# Designing a minibinder for a CENP-V/GFA domain-containing protein

The target was a bacterial CENP-V/GFA domain-containing protein.

Target sequence: MSLKKYNGSCHCGKIRYELDLDLSKGTSKCNCSYCSKVRNWSSMVKPNAFHLITGENELGSYQFGTKSATHQFCKNCGVRLFTKGHLEELGGAFISVSLATLDNVDLEELITSPLWYADGLHNNWRTQPSEIRHL

Starting binder sequence: GKNYSLEEIVKILKEDGSSFVFYLIIVQLFEEDEEDLEEKKERVFDFLLKIFKEKSDEAEKELIEYLKKNPEIKKLFEKVAYRVLFGKDYDDQ

The predicted pose of the binder on its target:
Amino acid sequence: MSLKKYNGSCHCGKIRYELDLDLSKGTSKCNCSYCSKVRNWSSMVKPNAFHLITGENELGSYQFGTKSATHQFCKNCGVRLFTKGHLEELGGAFISVSLATLDNVDLEELITSPLWYADGLHNNWRTQPSEIRHL
Amino acid sequence: GKNYSLEEIVKILKEDGSSFVFYLIIVQLFEEDEEDLEEKKERVFDFLLKIFKEKSDEAEKELIEYLKKNPEIKKLFEKVAYRVLFGKDYDDQ
Repeated sequence: MSLKKYNGSCHCGKIRYELDLDLSKGTSKCNCSYCSKVRNWSSMVKPNAFHLITGENELGSYQFGTKSATHQFCKNCGVRLFTKGHLEELGGAFISVSLATLDNVDLEELITSPLWYADGLHNNWRTQPSEIRHL
Repeated sequence: GKNYSLEEIVKILKEDGSSFVFYLIIVQLFEEDEEDLEEKKERVFDFLLKIFKEKSDEAEKELIEYLKKNPEIKKLFEKVAYRVLFGKDYDDQ
């Protein structure tokens, strides 16, 4: 499977974006306290694969801890759409896009995509989470 | 600090690599559009999945042999894997 263009949005439709993504290369979940609350299931892209189309003024931002990542949500409907960050060991700038906010994804593509788990609860993504069945 | 050999990197991935370490390597492996390397990137992706799923000496050897025969993808793999595993660039060509 190759790169595809996806359209994404929040629930109310005020925020819309486009995303170039090869979903067959994987998706991820994380057990950190924030990811657990938003039920994060995302794919990571470089910034040049992501384009906000409308709704910049509707975006809220949330940071915590080291503030290495900015979690962005719709201020009107509350949906978290994507997380932007920068870390050298992650290849520099990145955008992690919530798969739940993609509008034109084939369900089979999601089901068959590899799923990778991060252990953010222990601030050590180099270790395996002890439990993943609830994520 | 000393660079690790290809064999050491792949062994660390097999024995100690978390799920997310593999994901970050895969994401960065495909981050650039390199037409001449696309097929080789797909082969490395398949080997990485096999190593993660099986954690076997056979899967480890298969990836190492493939990379040794394909210098361009070997160099990219080493750069990416080293960065993810150790948080810094592989500094030798």

All structures and binding effects here were computed rather than measured, and may be mistaken.

## Design 1

The starting binder, the initial reference, received p.Gly17Ala, p.Gln28Val and p.Phe45Lys. Gly17 had no lasting contact, Gln28 touched target Leu90 and hydrogen-bonded to the target's Gly91 backbone, and Phe45 lay against target Lys25.

The predicted result was a large setback, with no reliable binding arrangement. Valine cannot make glutamine's hydrogen bond, and the new lysine may have repelled target Lys25.

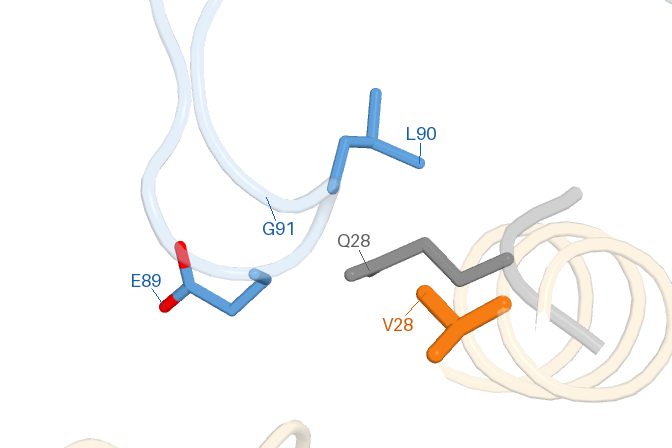
Substitution p.Gln28Val near target Glu89, Leu90 and Gly91, with the old side chain gray, the new one orange and target residues blue. These views use one predicted model apiece and draw its polar contacts as dashes; the text follows the consensus of the predictions, so the two can differ.

## Design 2

This design combined p.Val21Asn and p.Phe52Tyr. Val21 had rested against target Trp125 and Arg126, and Phe52 against target Trp116.

The variant was predicted to perform better and became the reference. Asn21 hydrogen-bonded to the target's Trp125 backbone, while Tyr52 kept the aromatic contact. Satisfying a backbone polar group may have outweighed contacts lost elsewhere, although neither substitution was tested alone.

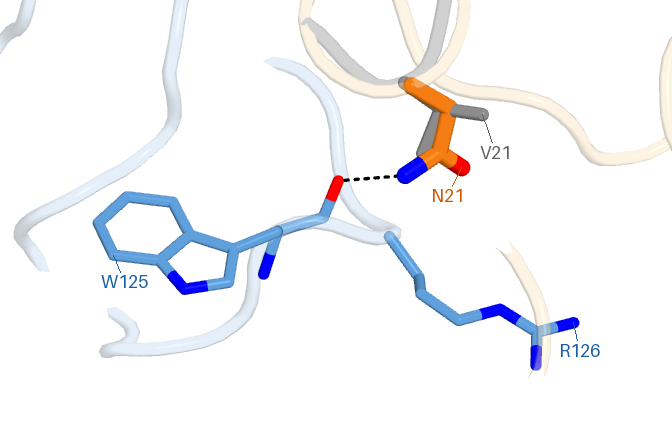
Substitution p.Val21Asn near target Trp125 and Arg126.

## Design 3

Next came p.Tyr52Phe and p.Val84Ile. Tyr52 had leaned on target Trp116, while Val84 only grazed target Glu89.

Predicted binding went down, so the reference stayed. Phe52 still met target Trp116 and Ile84 remained peripheral, but binder Phe20 lost its backbone hydrogen bond with target Tyr117. The tyrosine hydroxyl may have mattered, though Ile84 could also have been responsible.

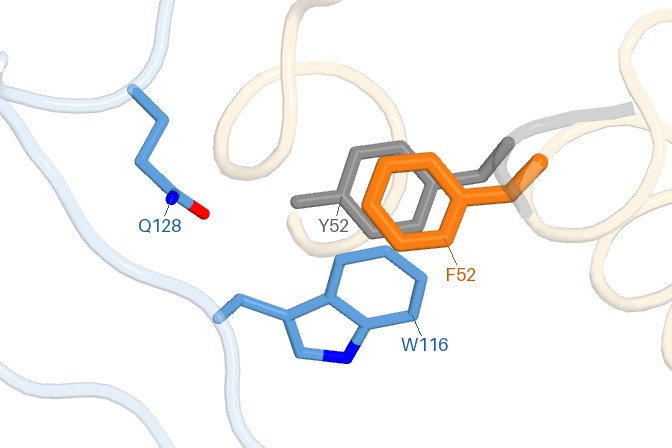
Substitution p.Tyr52Phe near target Trp116 and Gln128.

## Design 4

Substitutions p.Val27Leu and p.Phe30Glu changed the binder's second helix, where Val27 had touched target Leu90 and Phe30 target Lys25.

Affinity was estimated to be lower than that of the reference, which was kept. Leu27 met target Met44 instead. Glu30 still touched target Lys25 but sat near the negative target Asp22, suggesting charge repulsion.

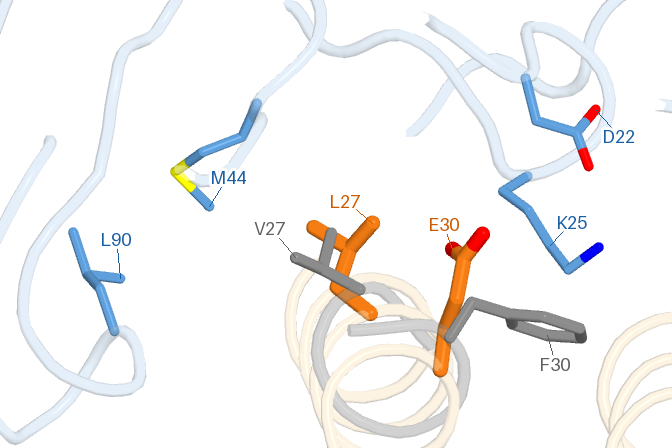
Substitutions p.Phe30Glu and p.Val27Leu near target Asp22, Lys25, Met44 and Leu90.

## Design 5

Here p.Tyr23Phe accompanied p.Leu24Gln. Tyr23, also in the second helix, had nestled among target Gly26, Ser28, Met44 and Trp116, hydrogen-bonding to the Met44 backbone. Leu24 had touched target Met44 and Leu90.

The pair yielded a binder expected to grip far less firmly, with no dependable pose, and was dropped. Removing the hydroxyl and putting an amide against a hydrophobic patch were both plausible causes.

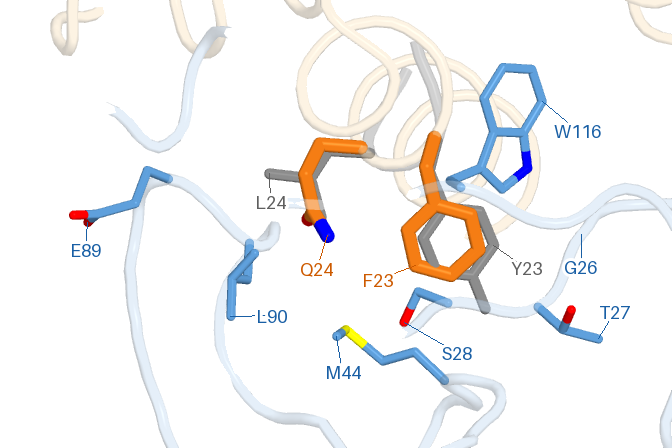
Substitutions p.Tyr23Phe and p.Leu24Gln near target Gly26, Thr27, Ser28, Met44, Glu89, Leu90 and Trp116.

## Design 6

This time p.Tyr23Phe was paired with p.Phe30Ala, altering the residues that met the target's Met44 backbone and Lys25, respectively.

The prediction was that these greatly weakened binding, and the reference stood. No convincing complex emerged. Sharing Phe23 with design 5 cast suspicion on the missing hydroxyl, although alanine also removed a ring that had covered target Lys25.

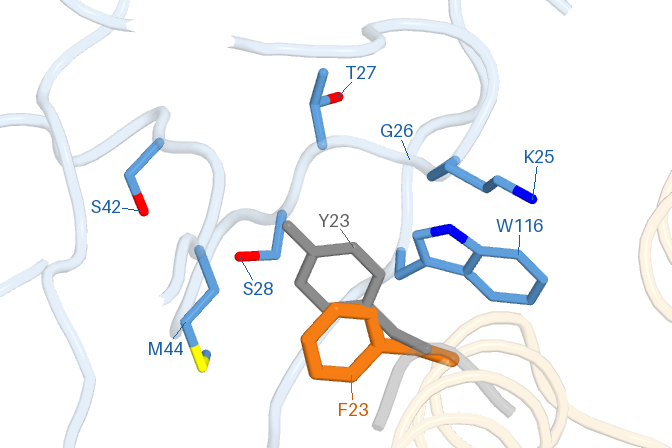
Substitution p.Tyr23Phe near target Lys25, Gly26, Thr27, Ser28, Ser42, Met44 and Trp116.

## Design 7

Substitutions p.Tyr23Thr, p.Leu24Met and p.Val27Leu replaced neighbors that together had covered target Met44, Leu90 and Trp116.

In sum, they were a large predicted setback and were discarded. The binder could not be placed reliably. Threonine has a hydroxyl, but was probably too short to replace tyrosine's reach and broad ring.

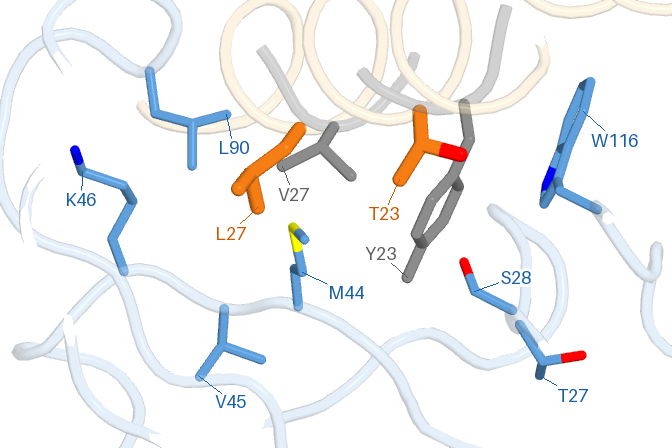
Substitutions p.Tyr23Thr and p.Val27Leu near target Thr27, Ser28, Met44, Val45, Lys46, Leu90 and Trp116.

## Design 8

The binder's third helix received p.Phe45Asp and p.Tyr52Gln. The original rings had lain against target Lys25 and Trp116, respectively.

This variant was modelled to perform far worse than the reference, which remained. Its pose was uncertain. Position 45 had now carried either charge in poorly faring designs, hinting that the ring mattered, though other substitutions were present each time.

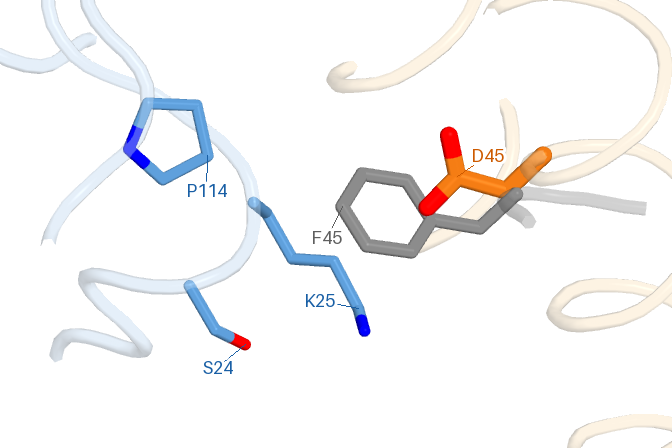
Substitution p.Phe45Asp near target Ser24, Lys25 and Pro114.

## Design 9

This design carried p.Phe30Trp and p.Leu85Lys. Phe30 had touched target Lys25, and the backbone of Leu85 had hydrogen-bonded to target Arg126.

Predicted binding fell sharply, with no trustworthy pose, and neither was kept. Lysine could have offered the same backbone bond, but its charge may have repelled target Arg126 or unsettled the binder's fold.

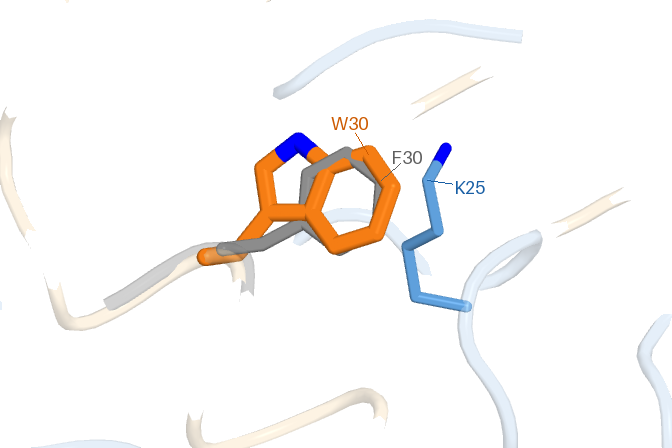
Substitution p.Phe30Trp near target Lys25.

## Design 10

Two binder loops received p.Ser19Thr and p.Glu31Lys. Ser19 had hydrogen-bonded to target Tyr117 and Gln128, while Glu31 lay against target Lys46.

Estimated affinity was far below that of the reference, which was retained. No clear binding mode appeared. Lys31 may have repelled target Lys46, and threonine's extra methyl may have crowded the bonded loop.

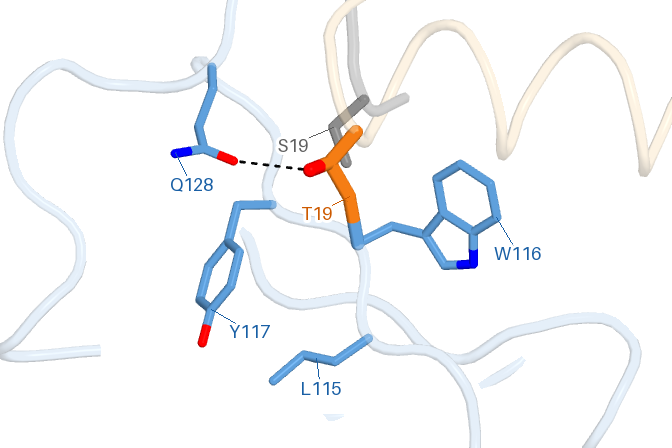
Substitution p.Ser19Thr near target Leu115, Trp116, Tyr117 and Gln128.

## Design 11

Substitutions p.Val84Lys and p.Phe86Trp altered the binder's fifth helix, where Val84 had brushed target Glu89 and Phe86 target Arg126.

They gave a binder predicted to hold the target far less firmly, and were dropped. Lys84 still only skimmed target Glu89, Trp86 made no lasting contact, and binder Val27 and Arg83 lost contacts. These modest changes did not explain so large a decline.

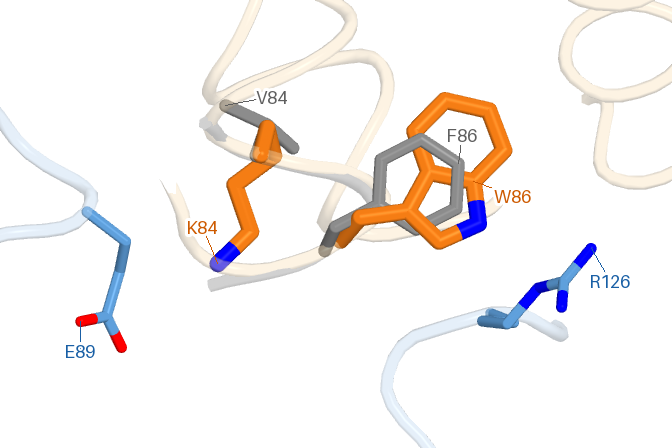
Substitutions p.Val84Lys and p.Phe86Trp near target Glu89 and Arg126.

## Design 12

The loop substitutions p.Asp16Asn and p.Glu31Trp came next. Asp16 had made slight contact with target Arg126, and Glu31 had rested against target Lys46.

The pair was expected to strengthen binding, and this design became the reference. Trp31 spread across target Met44, Val45, Lys46 and Leu90, while Asn16 stayed marginal. The indole's broad nonpolar surface was the likelier contributor, apparently outweighing the loss of binder Asn21's hydrogen bond.

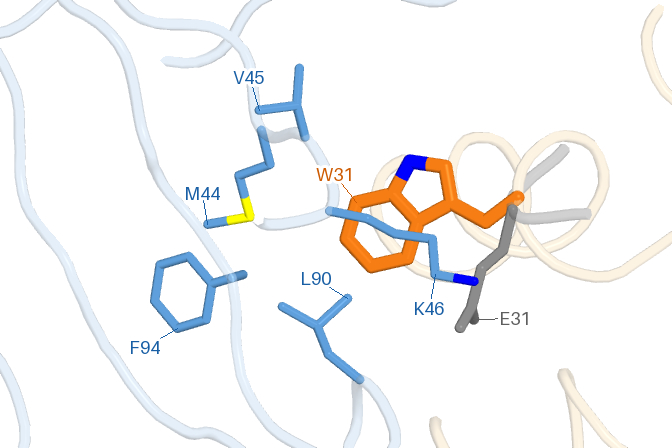
Substitution p.Glu31Trp near target Met44, Val45, Lys46, Leu90 and Phe94.

## Design 13

This design combined p.Gly17Ala, p.Val27Lys and p.Asp46Glu. Binder Gly17 and Asp46 had no persistent target contacts, and Val27 now only grazed target Lys25 and Leu90.

Overall this was a predicted improvement, and all three were carried forward. Lys27 hydrogen-bonded to target Ser43 and the Met44 backbone, plausibly because its long chain delivered an amine to the target strand. Ala17's backbone bonded to target Trp116, binder Ser18 lost several contacts, and Glu46 remained unengaged. Ala17's success in this company suggested that design 1 had suffered from its other substitutions.

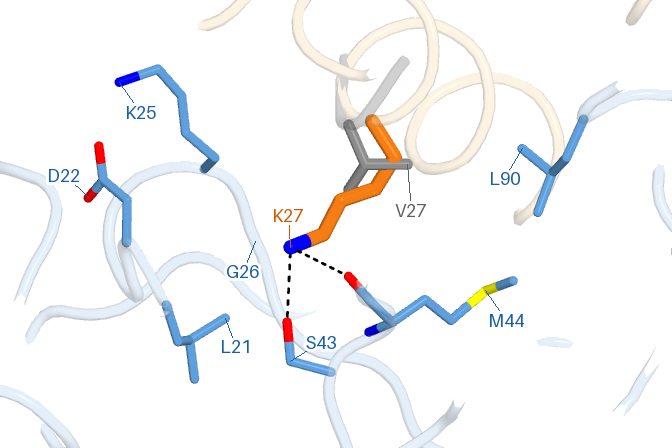
Substitution p.Val27Lys near target Leu21, Asp22, Lys25, Gly26, Ser43, Met44 and Leu90.

## Design 14

Substitutions p.Ser19Phe, p.Tyr23Met and p.Ile26Gln followed. Ser19 now touched target Arg126 and Thr127, Tyr23 still bonded to the target's Met44 backbone, and Ile26 lay against target Lys25 and Trp116.

The variant was predicted to perform far worse, leaving the reference unchanged. It had no credible pose. Methionine lacked tyrosine's ring and hydroxyl, although bulk at position 19 or polarity at 26 could also have hurt.

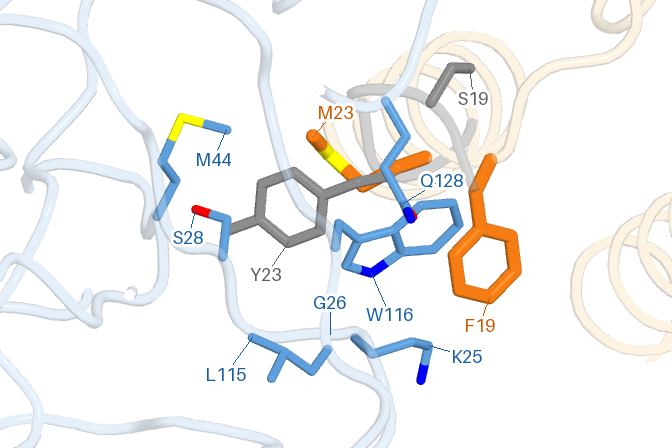
Substitutions p.Tyr23Met and p.Ser19Phe near target Lys25, Gly26, Ser28, Met44, Leu115, Trp116 and Gln128.

## Design 15

Here p.Asn16Glu joined p.Lys27Ser. Asn16 had skimmed target Arg126 and Thr127, while Lys27 had bonded to target Ser43 and Met44.

Computed binding dropped steeply, so the reference stayed. Ser27 merely brushed target Met44, probably being too short for lysine's hydrogen bonds. Glu16 remained marginal, but binder Ala17 lost its bond to target Trp116, so the loop may have contributed too.

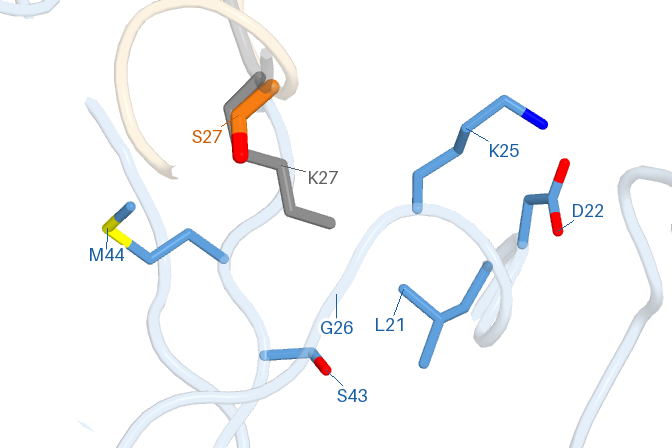
Substitution p.Lys27Ser near target Leu21, Asp22, Lys25, Gly26, Ser43 and Met44.

## Design 16

Substitutions p.Phe30Trp and p.Arg83Met replaced residues that had touched target Lys25 and Glu89, respectively.

Estimated affinity was close to that of the reference, which was kept. Both contacts persisted, suggesting that either ring suited position 30 and that Arg83's charge was dispensable. This also pointed to Lys85 as the likelier problem in design 9, although the backgrounds differed.

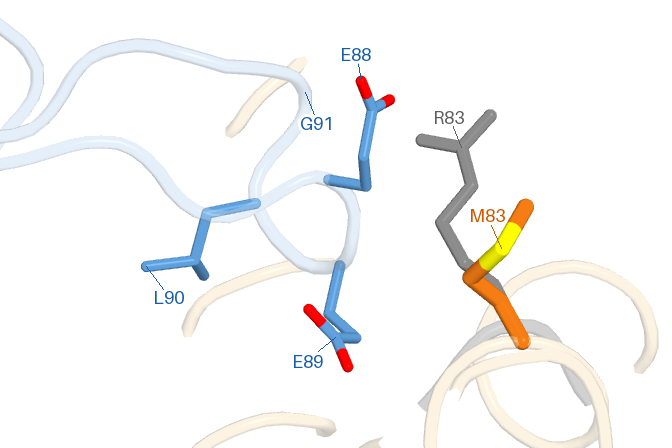
Substitution p.Arg83Met near target Glu88, Glu89, Leu90 and Gly91.

## What this target wants from a binder

Design 13 was the best overall, with a confidently modelled interface and far better predicted binding than the start. It carried p.Asp16Asn, p.Gly17Ala, p.Val21Asn, p.Val27Lys, p.Glu31Trp, p.Asp46Glu and p.Phe52Tyr.

Final binder sequence: GKNYSLEEIVKILKENASSFNFYLIIKQLFWEDEEDLEEKKERVFEFLLKIYKEKSDEAEKELIEYLKKNPEIKKLFEKVAYRVLFGKDYDDQ

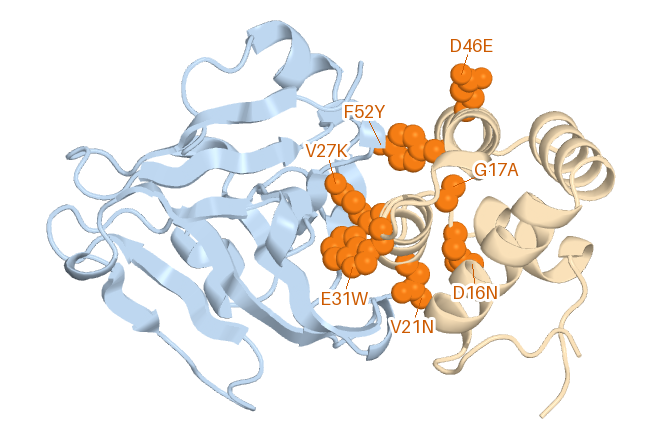
The final complex, with the target pale blue, the binder pale orange and side chains differing from the start as orange spheres.

The predictions favored an interface centered on the binder's second helix, with side chains able to reach the target's backbone. Tyr23 and Lys27 bonded to target Met44, and Asn21 to target Trp125. From the third helix, Tyr52 bonded to target Leu115 in the final model. Every design replacing Tyr23 fared far worse, though each included other substitutions.

Around these bonds, the models favored nonpolar cover: binder Phe20 against target Trp125, Leu24 and Trp31 over target Met44 and Leu90, Phe22 and Ile26 against target Trp116, and aromatic rings at 30 and 45 along target Lys25.

With the caveat that substitutions were always tested in groups, the predictions argued against enlarging binder Ser19, shortening Lys27, or trading those nonpolar contacts for polar ones. They also disfavored like charges, such as an acid at binder position 30 near target Asp22, or lysine at binder positions 31, 45 and 85 near target Lys46, Lys25 and Arg126, respectively.